We start with an 84-residue minibinder and its target, a SAP domain-containing protein from Alligator mississippiensis, possibly just one domain of it.

Here is the target: MADEYDHMTVVDLKELMKERGLPVRNEQKREYLIKILCDNDQAARSPPPAHTEPTGGPKGLSFEWDFRKYQLQLEAEEREHKFKHELELDRMELETKHQCEELEAQCQHEKEQHEQEARKAQHQ

And here is the starting binder: SDEIEFRVKGLRFFLVQEKSGRWLMIVVPERYGTKRVFPIDESMADVFREAGLDMGEVRLSQLSPRQRRRLRRAMRRKMRRLLQ

The binder's strands and helices lie against a target helix bearing Phe63, Phe67, Tyr70 and Leu74. Binder Phe38 sits among those aromatic rings, binder Thr34 hydrogen-bonds to target Tyr70 and Glu77, and binder Lys78 forms a salt bridge with target Glu64.

Each candidate makes swaps in the binder, building on the best design so far. All structures and changes in binding are computed, and none has been checked by measurement.

## Candidate 1

G33S/K35R comes out behind in the prediction. Binder residue 35 still only grazes target Tyr70, but the binder shifts and its Thr34 loses a backbone hydrogen bond to target Glu77, which may explain the setback.

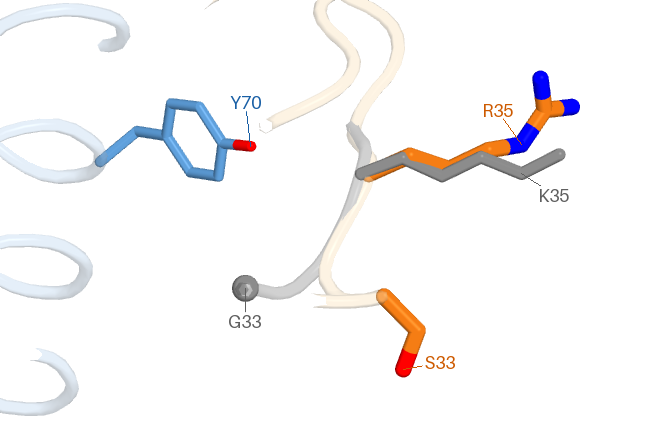
G33S/K35R near target Tyr70, with the old binder overlaid on the new pose, old side chains gray, new ones orange and target residues blue. The close-ups each come from a single predicted structure, whose polar contacts are dashed; only those that persist from model to model count as bonds in the text.

## Candidate 2

K9R/K35P ranks level with the start, which we keep. In a shifted pose, the proline meets target Tyr32 and Lys35, and binder Glu3 and Glu5 form salt bridges with target Arg25. But binder Arg12 also approaches that arginine, and repulsion may cancel the gains.

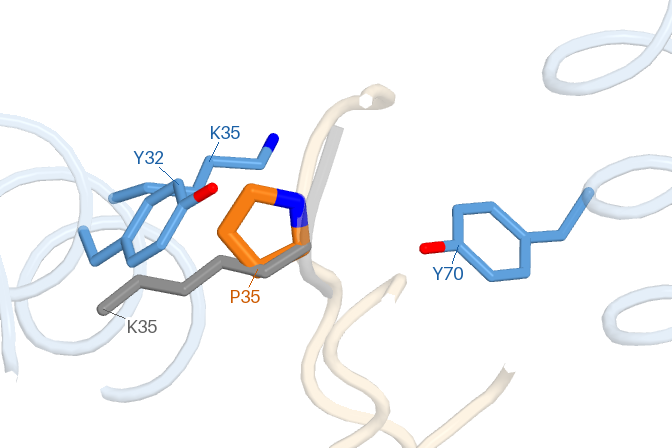
K35P with target Tyr32, Lys35 and Tyr70, the old binder overlaid on the new pose.

## Candidate 3

P39E/K78M leaves the ranking about unchanged. Methionine cannot keep the salt bridge to target Glu64, but the binder moves and picks up contacts with target Arg20 and Pro54, perhaps an even trade.

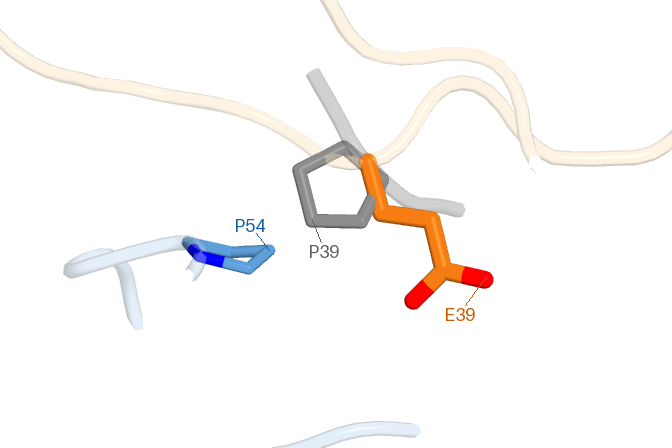
P39E beside target Pro54.

## Candidate 4

P29T/R36L ranks far worse. Binder Arg36 and, more lightly, Pro29 touch target Tyr70 in the starting design. The variant cannot be placed reliably, so we have no new contacts to explain the fall.

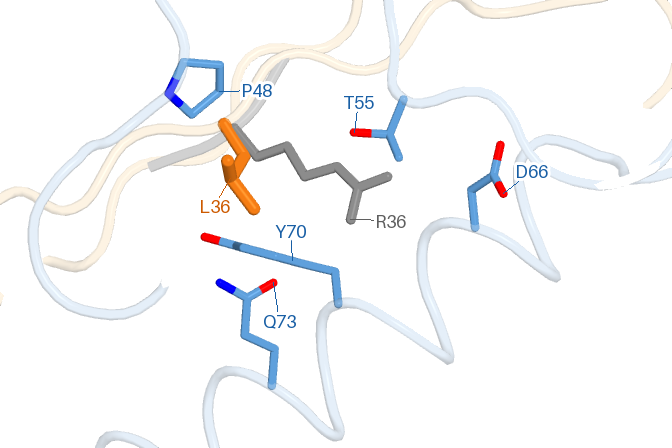
R36L near target Asp66, Tyr70 and Gln73, the variant overlaid on the earlier pose.

## Candidate 5

With R31K/L82Y, the prediction is roughly a tie. The larger tyrosine adds target Phe63 to leucine's contacts, while the pose shifts and binder Lys78 loses its salt bridge, possibly offsetting that gain.

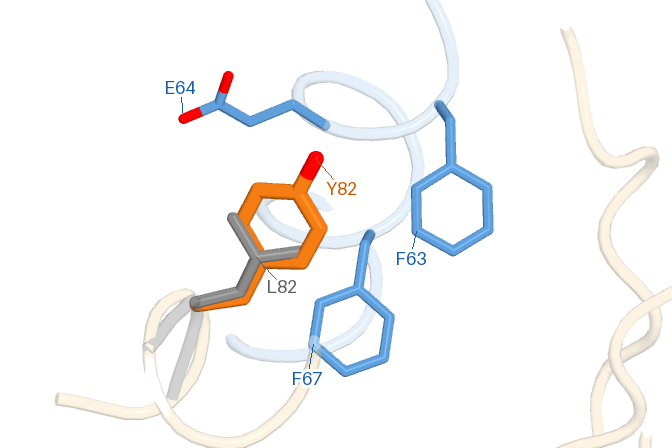
L82Y with target Phe63, Glu64 and Phe67, the old binder overlaid on the new pose.

## Candidate 6

F13L/R22Y ranks about the same, so we stay with the start. Binder residue 13 lets go of target Phe67, and binder Leu11 of target Leu74. Binder Leu82 now reaches target Phe63, which may compensate.

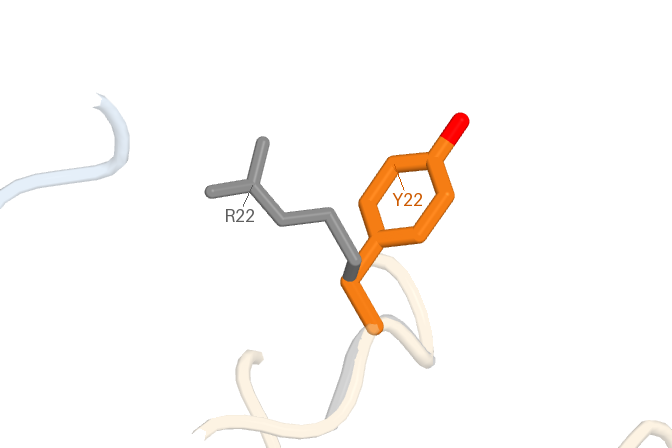
R22Y, the old binder overlaid on the new pose, with no target residue near enough to draw.

## Candidate 7

R12T/K35P comes out ahead in the prediction, and we carry both swaps forward. Where lysine only brushed target Tyr70, proline rests against target Tyr32, Lys35 and Ile36. The pose shifts, and binder Glu3 and Glu5 again pair with target Arg25.

Compare candidate 2, which has the same proline. Threonine makes no lasting contact, but it removes the positive charge that sat near target Arg25 there. That plausibly lets the new contacts pay off, although the candidates also differ at binder position 9.

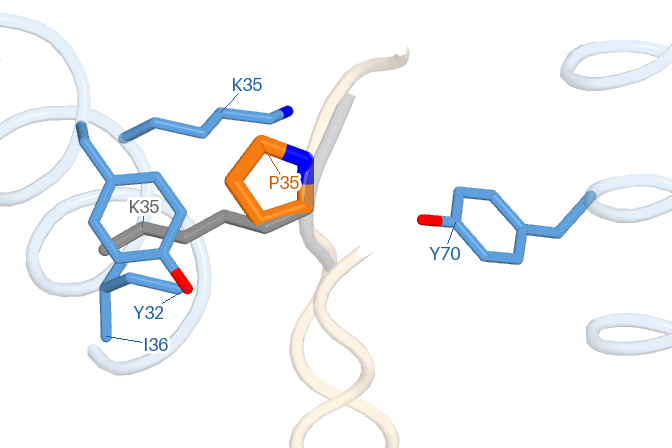
K35P with target Tyr32, Lys35, Ile36 and Tyr70, the old binder overlaid on the new pose.

## Candidate 8

R36L/F38W ranks worse than the best design so far. Leucine still touches target Tyr70, but tryptophan gives up phenylalanine's contacts with target Phe67 and Tyr70. The bigger ring may fit this aromatic patch less well.

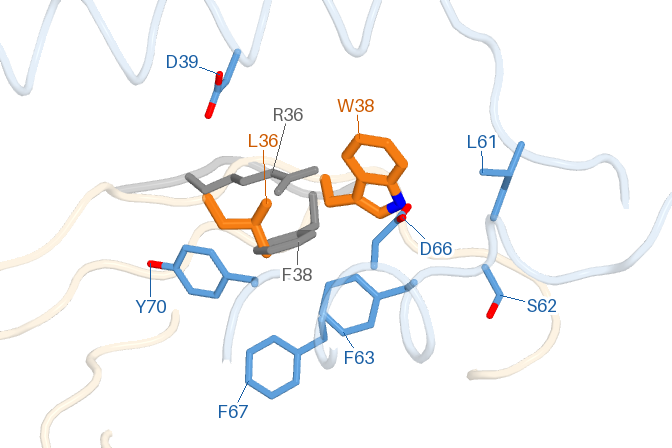
R36L/F38W among target Phe63, Asp66, Phe67 and Tyr70.

## Candidate 9

V16S/F38R falls far behind in the prediction, with no trustworthy pose. Binder Val16 only skims the target beforehand, so the likelier cause is putting a charge where binder Phe38 sits among nonpolar rings.

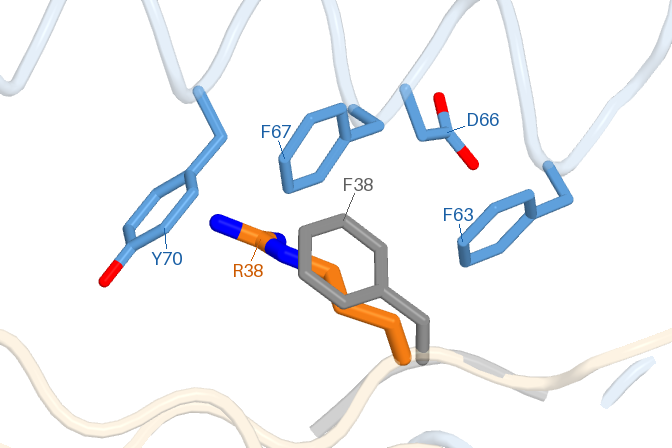
F38R with target Phe63, Asp66, Phe67 and Tyr70, the variant overlaid on the earlier pose.

## Candidate 10

D41V/L82F finishes about even and is set aside. Phenylalanine reaches target Phe63, but valine loses aspartate's hydrogen bond to that residue's backbone. As with tyrosine at binder position 82, the binder's Lys78 salt bridge disappears, so gains and losses may balance.

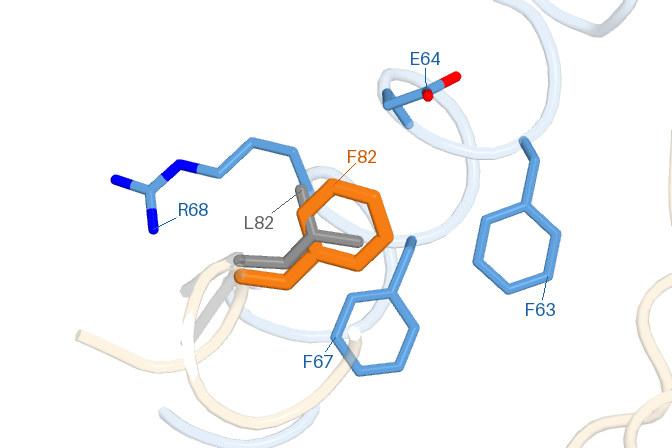
L82F beside target Phe63, Glu64, Phe67 and Arg68.

## Candidate 11

E5D/M25D ranks far worse, and its placement is uncertain. Binder Met25 had covered target Phe63, where burying an acid would probably be costly. Shortening binder Glu5 could also strain its salt bridge to target Arg25.

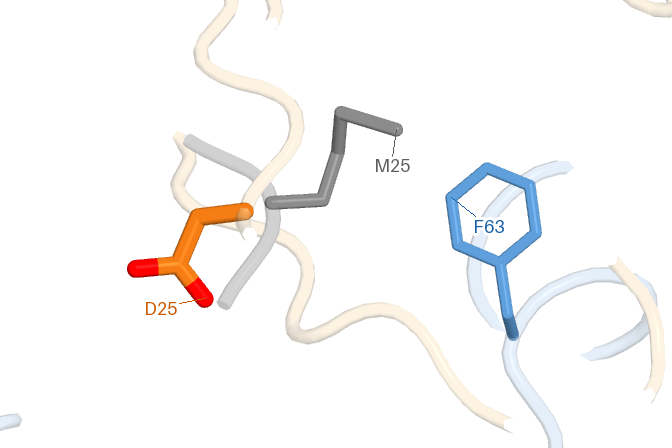
M25D beside target Phe63.

## Candidate 12

M25I/I26M ranks better and becomes the best design so far. Binder residue 25 still meets target Phe63, and binder residue 26 still meets target Pro23 and Ile36. Elsewhere, packing is gained at target Pro23, Asp39 and Ala44, and some is lost at target Lys35 and Phe67. Reshaping these nonpolar side chains may improve the fit, but the contacts offer no clear reason.

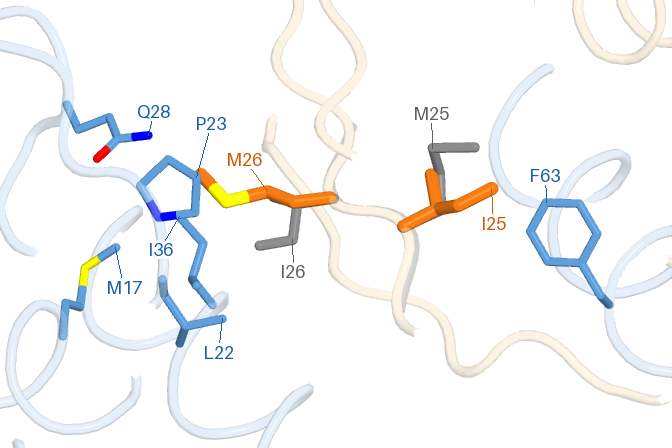
M25I/I26M with target Pro23, Ile36 and Phe63.

## Candidate 13

G33E/P35A comes out behind in the prediction. Glycine's backbone hydrogen bond to target Tyr32 gives way to packing, and alanine lacks proline's contact with that ring. Between the swaps, binder Thr34 loses its hydrogen bonds to target Glu77, suggesting a disturbed loop.

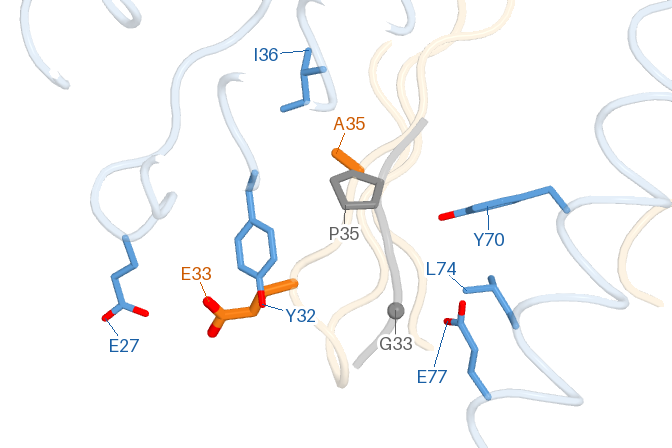
G33E/P35A near target Tyr32, Ile36, Tyr70 and Glu77.

## Candidate 14

F13Y/L82I makes no real difference to the ranking, and we leave it. Both positions keep their contact with target Phe67, and isoleucine adds target Arg68. These conservative swaps seem to be tolerated.

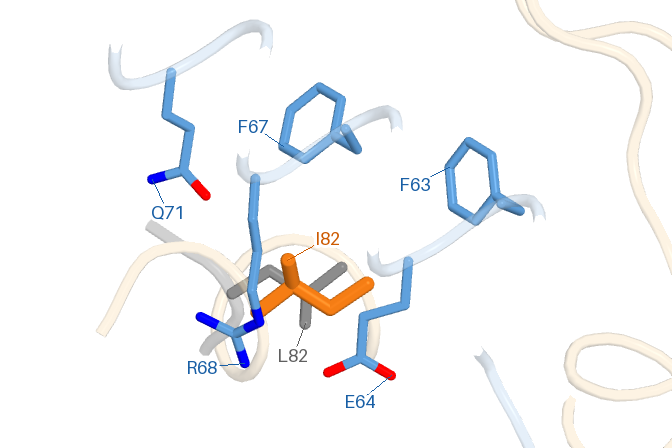
L82I with target Glu64, Phe67, Arg68 and Gln71.

## Candidate 15

For L24R/V37L, the ranking holds steady, so neither swap is kept. Leucine preserves valine's backbone hydrogen bond to target Asp39, while trading target Ile36 for Leu22 and Asn40, apparently an even exchange. The arginine hardly reaches the target.

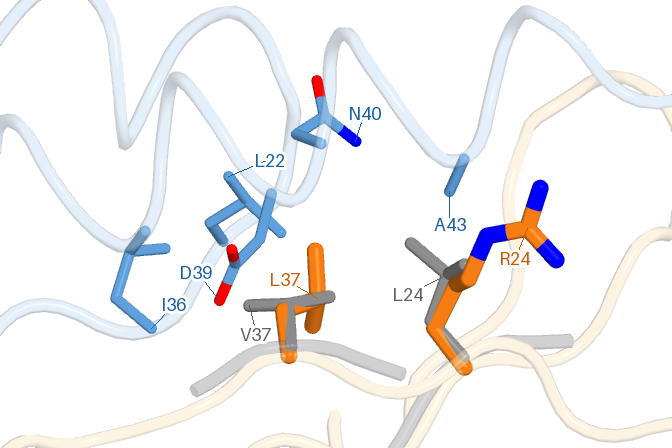
L24R/V37L near target Leu22, Ile36, Asp39, Asn40 and Ala43.

## Candidate 16

P35A/E42D lands far behind in the prediction. Proline's packing against target Tyr32 and Ile36 dwindles to glancing contacts, and binder Leu82 loses its backbone hydrogen bond to target Gln71. Neither acid at binder position 42 makes lasting contact, so losing proline is the likelier cause.

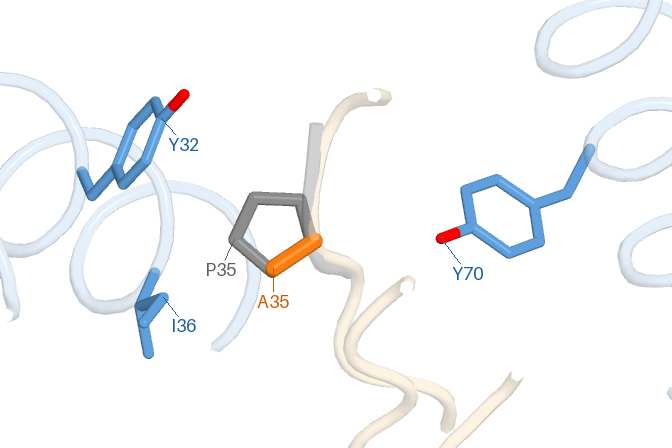
P35A with target Tyr32, Ile36 and Tyr70.

## Candidate 17

R22M/E42P comes out ahead in the prediction, and we keep both swaps. Methionine gives up arginine's hydrogen bond to the backbone of target Ala43 and lies against target Ala43, Pro47 and Pro48. Proline, replacing an unengaged glutamate, meets target Pro49, His51 and Thr52. Nonpolar side chains plausibly suit this proline-rich loop, though we cannot divide the credit.

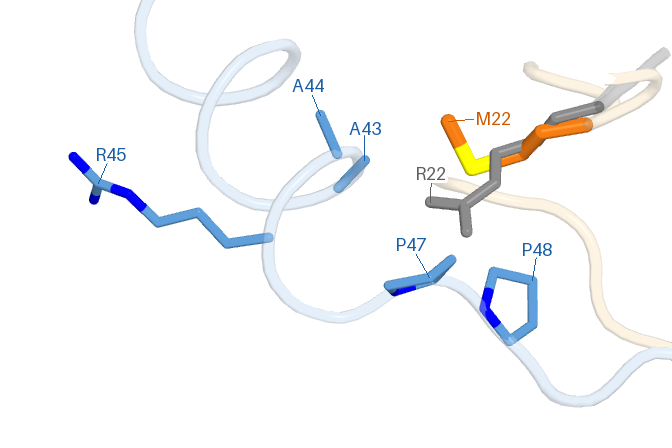
R22M beside target Ala43, Ala44, Pro47 and Pro48.

## Candidate 18

T34S/P35S ranks far worse. Binder residue 34 keeps its backbone hydrogen bond to target Tyr70 but loses its packing and its bonds to target Glu77. Binder residue 35 now only skims the surface, and binder Arg36 loses its salt bridge to target Asp39. The serines probably leave this loop too flexible and too short of nonpolar surface.

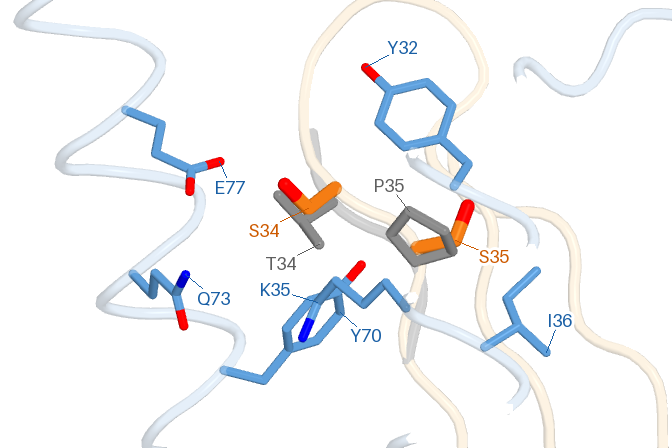
T34S/P35S among target Tyr32, Lys35, Ile36, Tyr70 and Glu77.

## What this target wants

The best design overall is candidate 17, which carries R12T/R22M/M25I/I26M/K35P/E42P. It ranks far better than the start, and its interface is predicted with confidence.

Here is its sequence: SDEIEFRVKGLTFFLVQEKSGMWLIMVVPERYGTPRVFPIDPSMADVFREAGLDMGEVRLSQLSPRQRRRLRRAMRRKMRRLLQ

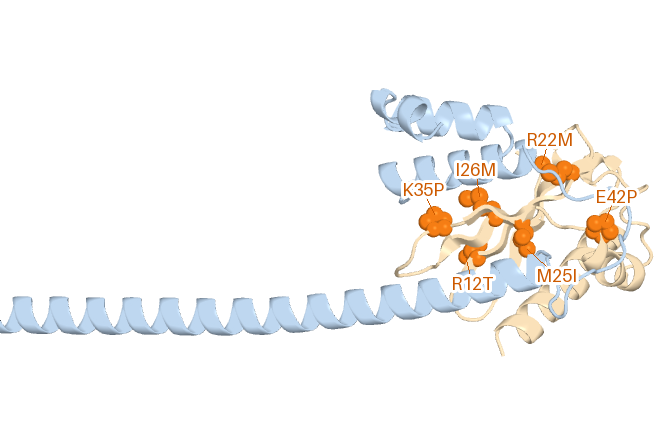
The whole final complex, target pale blue and binder pale orange, with side chains that differ from the start as orange spheres.

The predictions favor nonpolar cover for target Phe63, Phe67 and Tyr70, with phenylalanine at binder position 38 and isoleucine or methionine at 25. Binder positions 13 and 82 accept several hydrophobic shapes. In the binder's loop, the predictions favor Gly33, Thr34 and Pro35, which together hydrogen-bond to target Tyr70 and Glu77 and pack against target Tyr32 and Ile36. Next door, binder Arg36 pairs with target Asp39.

They also favor a neutral residue at binder position 12, methionine at binder position 26 against target Pro23 and Ile36, and binder Met22 and Pro42 against the target's proline-rich loop.

What they disfavor is charge at binder positions 25 and 38, extra bulk at 38, leucine at 36, and alanine or serine in place of the loop's proline. Since the swaps all come in pairs, each of these preferences remains an inference.